# Reading an antibody interface with a bacterial ribonuclease P protein

The starting design is an antibody Fv that sits against a mostly helical surface of the ribonuclease P protein component from a Chlorobiota bacterium.

Target sequence: MVKLRPLKRRKEIQHLWEQGQRLTSAMMTVVVLYREGENKGDVGYVVSVPRRRVRQAVERNRLRRLMRAALCTAVKQMQSTEGDIPFRAVGLVWRGSEEKPVKRLRLWDILPQVRELLRRAWEGCL

Starting design: VH: QVQLVESGPGRVKPSQTLSLTCTVSGDPSGNLKGILNWIRQPAGKELEWIGRIRSNGNAYYNPSLKSRVTISVDRSKNEFSLTLNSVTAADTAVYFCGRFIYSDARAYWGQGTLVTVSS VL: AIQMTQSPSTLSASVGDRVTITCRASQDIYGLIAWYQQKPGKAPKLLIYDLSFRASGVPTRFSGSGSGTEFTLTISSLQPDDFASYYCQQQDKYYTFGRGTKVEIK

The predicted pose of the binder on its target:
């Protein structure tokens, strides 16, 4: 199935942030670049947890791992249920959690939020 | 206001094909946008999912019905349709068409149509 | 296919009660669950999708939650309009309804 590839080149990441379309919830912002033409190939990704939102580096690293896992799972589920993925790249930006401290967050807290935002972005492509 | 209306015969003989059409109207952003579902409910019984389709033709069916069922879309008529082959009395139910749109967080349903399978 | 075990099958409650309905999936469905309300002779009405998101226009007294294979619909303060049947539905590739819960006036 489609694979997620971390974006590592600064210009690719900057392009995503500058040109991607944004959808925002209380918990996070999703930024997407749509494919041109056929929906094939790897999906580039980047996750961001701003220091102002999560002060401890250990917690930011843990949260980035959870967000990557949620993104991977959501994209696989969307491909299984929707077919071809329309995204060339996806960025996730953490905004906060009102109900749980970061150290108690689990994949179940994050995955539905990521998936709902991505499904809204997918529907906008059709 | 968005409306879904089921149409088709109310009675079908055993071994024949049941065909239903759902006509969608009232959405200027695209009547067939979203996930388009068929479900059914025998009298006094539980809801059963038949299948779903997107306007691009991607369809998924209940595995227990897959050999007999087809769902299709006609974008020019704002319709999506259900075909169920080789029906028996067990296929007697109220059939509903439905539409869910993520961007609106809304589900829309028809009123349902009773289909009776009898000689 | 994924099985959904919904309980209880029938529940008697009074206006103002907190009502809890449970569904258990036979395997991990990663929160791909919806909840529907249905009144006799009517189409189902979507309450909750993707675990915890309320459909547009659904009162805040309805909430969905869960983890693993266990999922819950909660009505925080039952209203007269809430006496109905409720169905969970897993919404992975192939959808599956639970058998339903009838909420009756006590």

Numbering runs sequentially along each chain. The heavy-chain loops meet target T81, E82, R119, R120 and E123, while the light chain covers Q77 and the helix from W108 to R119. All structures and outcomes here are computed by modelling, and none is measured.

## 1. Light-chain position 53

Q: Light-chain F53, in CDR-L2, rests against target P112, Q113 and E116. What follows from F to G at position 53?

A: Predicted binding is sharply reduced, and no reliable pose emerges. Glycine has no side chain to cover this patch, and may also loosen the loop.

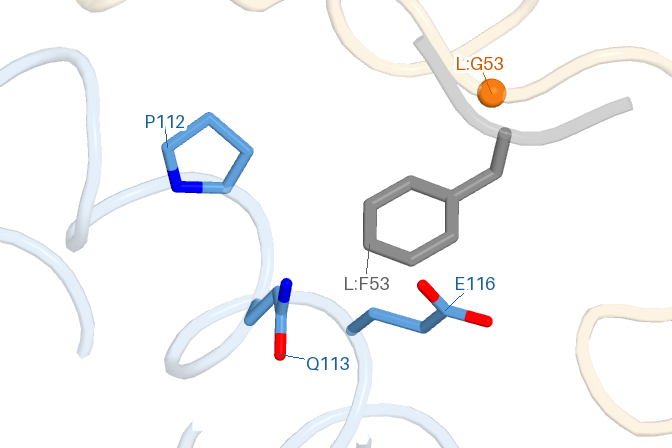
Light-chain F to G at position 53 beside target P112, Q113 and E116, with the old side chain gray, the new orange and target residues blue. Dashes in these pictures mark polar contacts in a single prediction; the text goes by what most predictions agree on, which may be fewer bonds.

## 2. Heavy-chain position 102

Q: Heavy-chain Y102, in CDR-H3, lies against target R119, R120 and E123, hydrogen-bonding to R119 and, through its backbone, to E123. How does Y to S at position 102 fare?

A: The modelled interface deteriorates greatly, leaving the pose uncertain. Serine keeps a hydroxyl but probably lacks the reach and surface to engage the arginines.

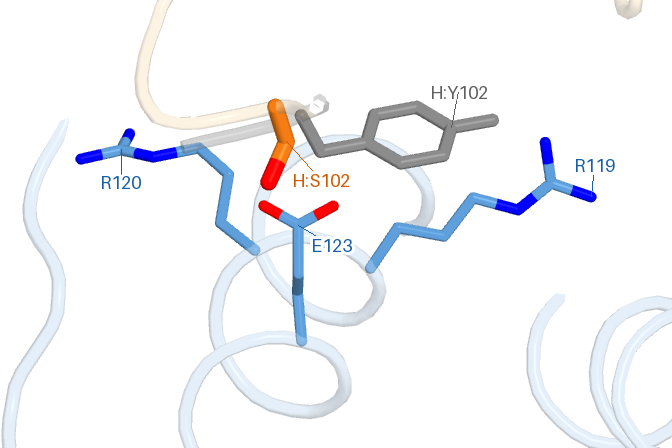
Heavy-chain Y to S at position 102, overlaid on the earlier pose, with target R119, R120 and E123.

## 3. Light-chain position 53

Q: What about light-chain F to W at position 53, enlarging the ring that touches target P112, Q113 and E116?

A: This variant is predicted to bind far worse and has no dependable pose. The double ring may be too bulky here.

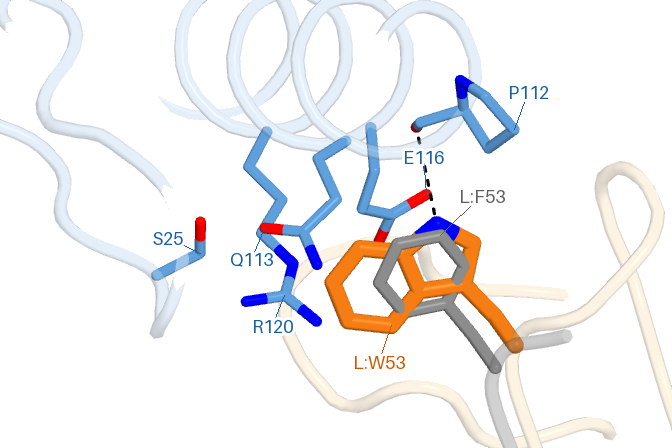
Light-chain F to W at position 53, with target S25, P112, Q113, E116 and R120.

## 4. Light-chain position 91

Q: Light-chain Q91, in CDR-L3, has no consistent contact with the target. Does Q to R at position 91 matter?

A: Predicted affinity is higher, making this the best design so far. R91 has no consistent contact either, and contacts with target Q77, R115 and L126 drop away elsewhere. The contacts do not explain the gain.

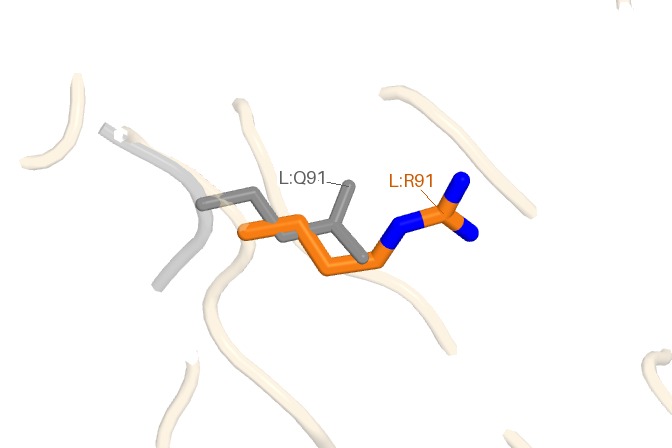
Light-chain Q to R at position 91, with no target residue close enough to draw.

## 5. Light-chain position 49

Q: Light-chain Y49, a framework residue, leans on target E116 and hydrogen-bonds to it. What does Y to W at position 49 do?

A: Predicted binding is greatly reduced, and the complex cannot be placed with confidence. Tryptophan is wider and lacks the hydroxyl, so it probably cannot meet the glutamate in the same way.

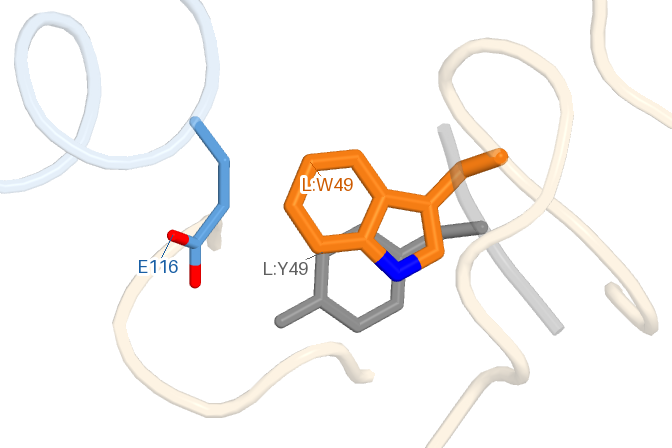
Light-chain Y to W at position 49, with target E116.

## 6. Light-chain position 53

Q: Light-chain F53 still covers target P112, Q113 and E116. How does F to L at position 53 compare?

A: The modelled interface improves, and this becomes the best design so far, with R91 retained. L53 touches P112 and E116 but not Q113, while heavy-chain Y102 gains packing against target E123. With glycine and tryptophan both faring badly, the site seems to suit a medium-sized hydrophobic side chain.

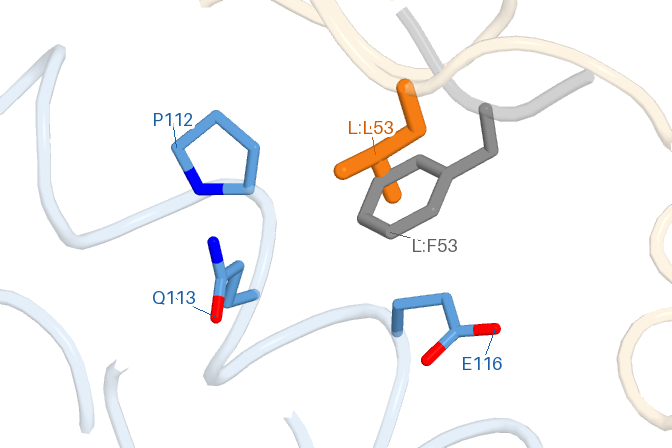
Light-chain F to L at position 53, with target P112, Q113 and E116.

## 7. Heavy-chain position 60

Q: Heavy-chain Y60, in CDR-H2, now hydrogen-bonds to the backbone of target S80 and T81 and rests on T81. What is the effect of Y to F at position 60?

A: The variant is predicted to bind much more weakly. The ring still touches T81, but both hydrogen bonds vanish, as does one from light-chain K93 to the S80 backbone. The hydroxyl appears to anchor this edge of the interface.

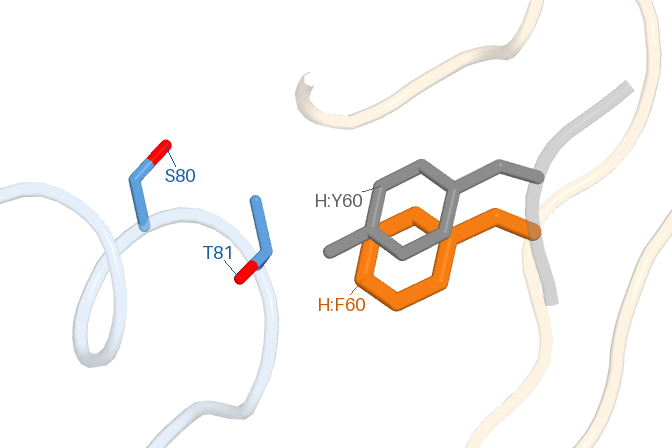
Heavy-chain Y to F at position 60, with target S80 and T81.

## 8. Heavy-chain position 103

Q: Heavy-chain S103, in CDR-H3, hydrogen-bonds through its backbone to target E123. What happens with S to G at position 103?

A: Predicted binding is essentially unchanged, and serine stays. Glycine makes the same backbone bond, suggesting that the side chain contributes little.

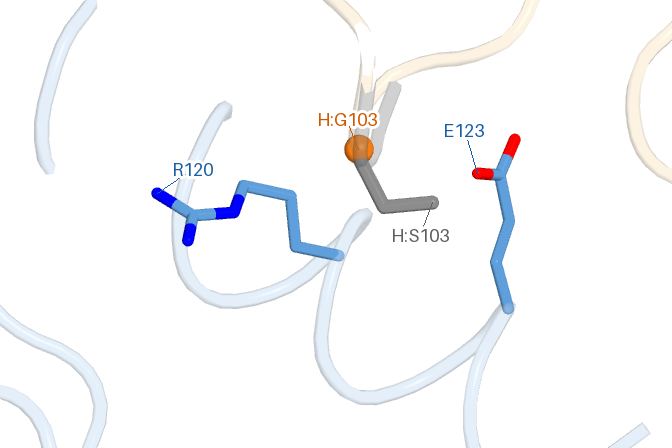
Heavy-chain S to G at position 103, with target R120 and E123.

## 9. Light-chain position 52

Q: Light-chain S52, in CDR-L2, only grazes target P112. What comes of S to Y at position 52?

A: The variant is predicted to bind more tightly, so Y52 joins R91 and L53 in the best design so far. It lies against target D109, P112 and Q113 and hydrogen-bonds to Q113 and the D109 backbone. The ring and hydroxyl probably exploit surface that serine cannot reach.

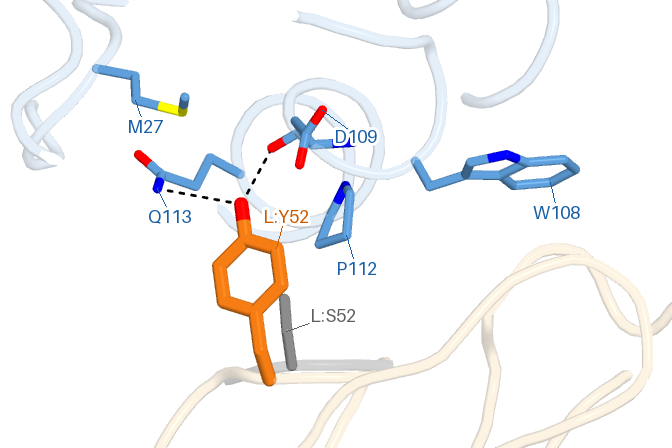
Light-chain S to Y at position 52, with target M27, W108, D109, P112 and Q113.

## 10. Heavy-chain position 102

Q: Heavy-chain Y102 hydrogen-bonds to target R119 and packs against R119, R120 and E123. Where does Y to W at position 102 lead?

A: Predicted affinity is lower. W102 keeps the packing and the backbone bond to E123 but loses the bond to R119, and heavy-chain R54 loses its salt bridge to E123. A large ring seems to replace only part of what tyrosine offers.

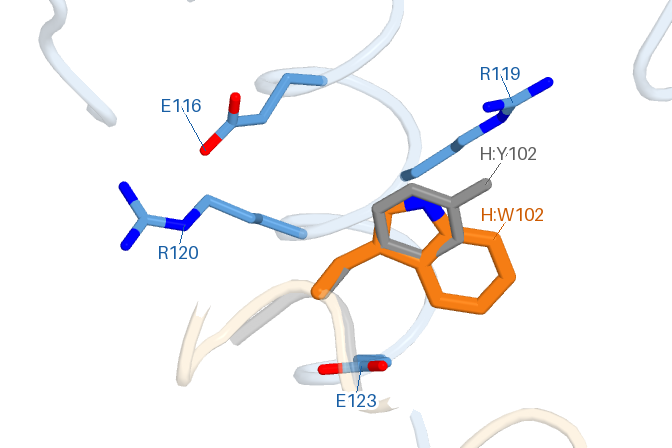
Heavy-chain Y to W at position 102, with target E116, R119, R120 and E123.

## 11. Light-chain position 54

Q: Light-chain R54, in CDR-L2, makes no lasting target contact. What should we expect from R to L at position 54?

A: Predicted binding stays about the same, and the mutation is not kept. Leucine also stays clear of the target. Light-chain D50 loses a salt bridge to target R115, apparently at little cost.

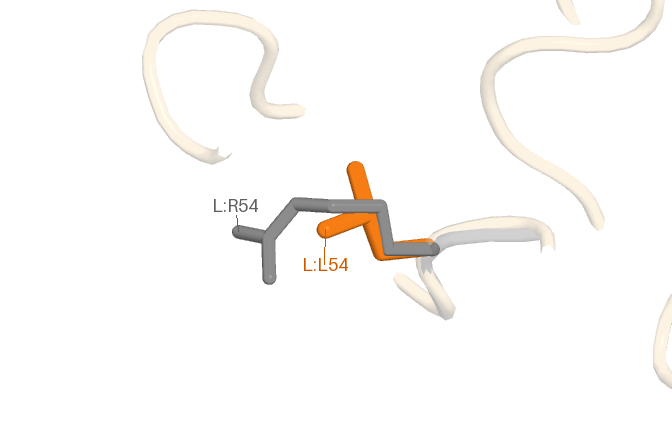
Light-chain R to L at position 54, with no target residue close enough to draw.

## 12. Heavy-chain position 58

Q: Heavy-chain N58, in CDR-H2, now hydrogen-bonds to the backbone of target T81. How does N to D at position 58 fare?

A: The modelled interface deteriorates. D58 merely brushes target E82. Heavy-chain R52 picks up a bond to the T81 backbone, but heavy-chain Y60 loses both hydrogen bonds and heavy-chain R54 its bridge to E123. Aspartate lacks asparagine's donor group, and E82 may repel its charge.

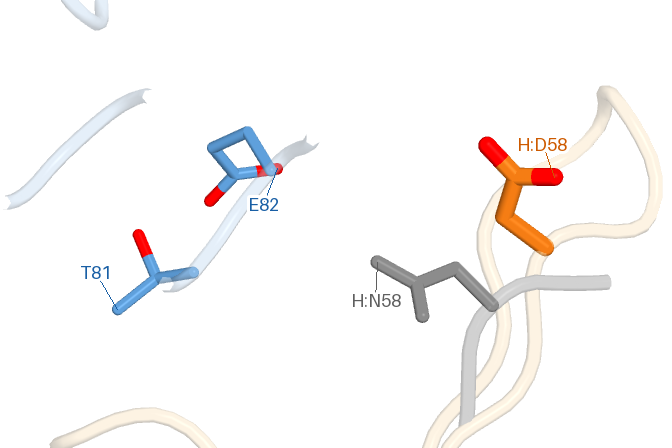
Heavy-chain N to D at position 58, with target T81 and E82.

## 13. Heavy-chain position 102

Q: What about heavy-chain Y to G at position 102, removing the side chain that meets target R119, R120 and E123?

A: The variant is predicted to bind far worse. G102 retains only the backbone bond to E123. Heavy-chain R54 gains packing on target E82, but light-chain bonds to target R115 and S80 disappear. Alongside serine and tryptophan, this suggests that the ring matters most and the hydroxyl adds to it.

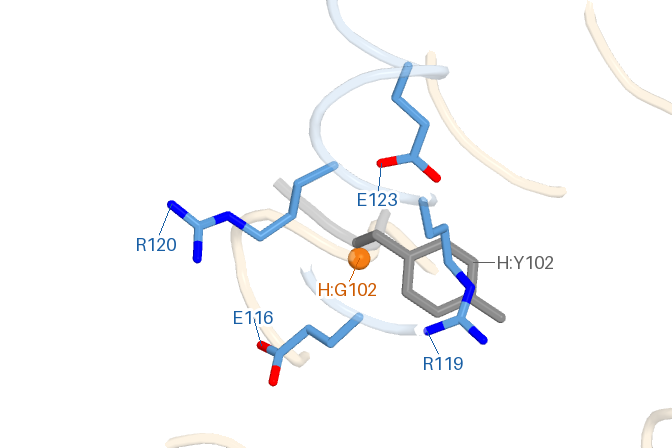
Heavy-chain Y to G at position 102, with target E116, R119, R120 and E123.

## 14. Heavy-chain position 60

Q: Heavy-chain Y60 touches target T81 and bonds to the S80 and T81 backbone. What does V make of this site, in Y to V at position 60?

A: Predicted binding is reduced. V60 has no stable target contact, and the bonds from heavy-chain R54 to E123 and light-chain K93 to S80 go too. A missing hydroxyl again fits the result, though the contacts leave unclear why phenylalanine costs more.

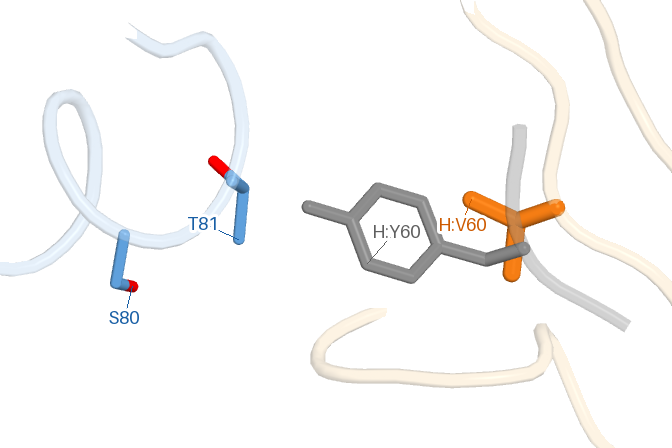
Heavy-chain Y to V at position 60, with target S80 and T81.

## 15. Heavy-chain position 33

Q: Heavy-chain K33, in CDR-H1, now only skims target E123. What follows from K to I at position 33?

A: Predicted affinity holds roughly level, and lysine stays. I33 makes no regular contact, and light-chain D50 again loses its bridge to target R115. The lysine's charge seems dispensable, despite the glutamate nearby.

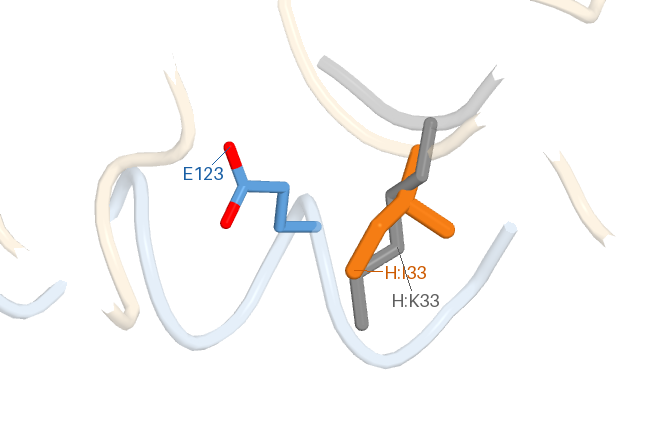
Heavy-chain K to I at position 33, with target E123.

## 16. Heavy-chain position 101

Q: Heavy-chain I101, in CDR-H3, has only slight contact with target E123. What is the effect of I to P at position 101?

A: The modelled interface deteriorates severely. P101 makes no consistent contact, and heavy-chain Y102 and S103 both lose their backbone bonds to E123. Y102 trades target R120 for E82, while S103 settles against R120 and E123. Proline's constrained backbone probably reshapes the loop.

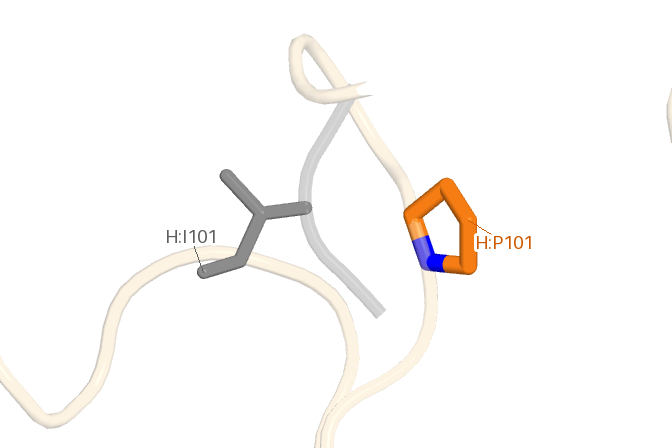
Heavy-chain I to P at position 101, with the old binder overlaid on the new pose and no target residue close enough to draw.

## 17. Heavy-chain position 100

Q: Heavy-chain F100, in CDR-H3, lightly brushes target E123. How does F to L at position 100 compare?

A: The variant is predicted to bind more weakly. L100 brushes E123 just as lightly, but heavy-chain Y102 loses its packing against target R120. The phenylalanine may help hold that tyrosine in place.

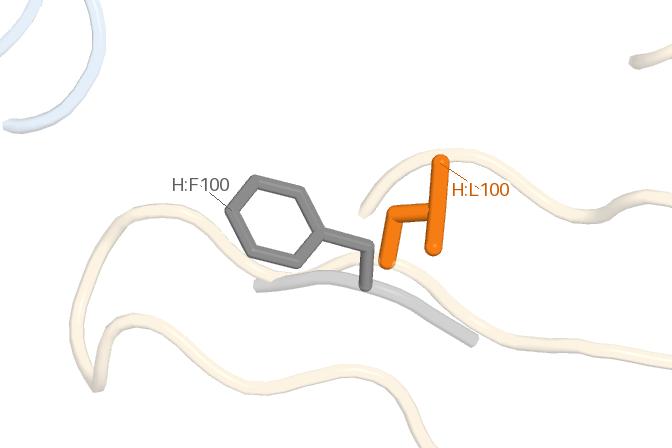
Heavy-chain F to L at position 100, with no target residue close enough to draw.

## What this target wants

The best design overall is variant 9, with three light-chain mutations: S to Y at position 52, F to L at position 53 and Q to R at position 91. It is predicted to bind far better than the start, with a confidently modelled interface.

Final design: VH: QVQLVESGPGRVKPSQTLSLTCTVSGDPSGNLKGILNWIRQPAGKELEWIGRIRSNGNAYYNPSLKSRVTISVDRSKNEFSLTLNSVTAADTAVYFCGRFIYSDARAYWGQGTLVTVSS VL: AIQMTQSPSTLSASVGDRVTITCRASQDIYGLIAWYQQKPGKAPKLLIYDLYLRASGVPTRFSGSGSGTEFTLTISSLQPDDFASYYCQQRDKYYTFGRGTKVEIK

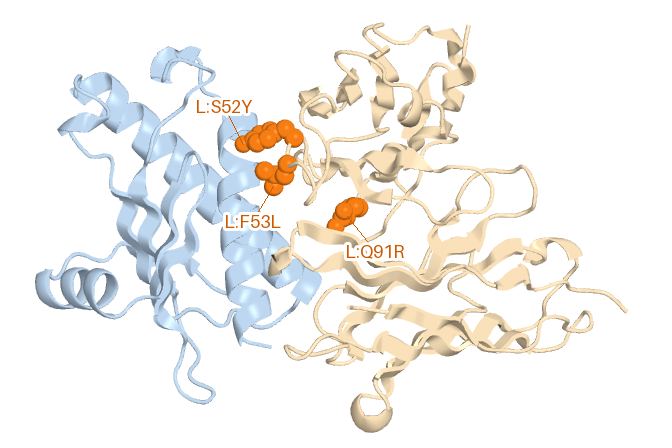
The final complex, with the target pale blue, the binder pale orange and the mutated side chains as orange spheres.

The predictions favor tyrosines that both pack and hydrogen-bond: heavy-chain Y102 at target R119, R120 and E123, heavy-chain Y60 at S80 and T81, light-chain Y49 at E116, and light-chain Y52 at D109, P112 and Q113. They also favor a medium-sized hydrophobic residue at light-chain 53, a neutral hydrogen-bond donor at heavy-chain 58 and, for unclear reasons, arginine at light-chain 91. Heavy-chain R54 bridges target E82 and E123, though its own replacement is untested.

Heavy-chain 33 and 103 and light-chain 54 tolerate the mutations tried. The predictions argue against glycine or tryptophan at light-chain 53, tryptophan at light-chain 49, negative charge beside target E82, and replacing heavy-chain Y60 or Y102. They also discourage proline at heavy-chain 101 and leucine at heavy-chain 100, positions that hardly touch the target but appear to shape the loop that does.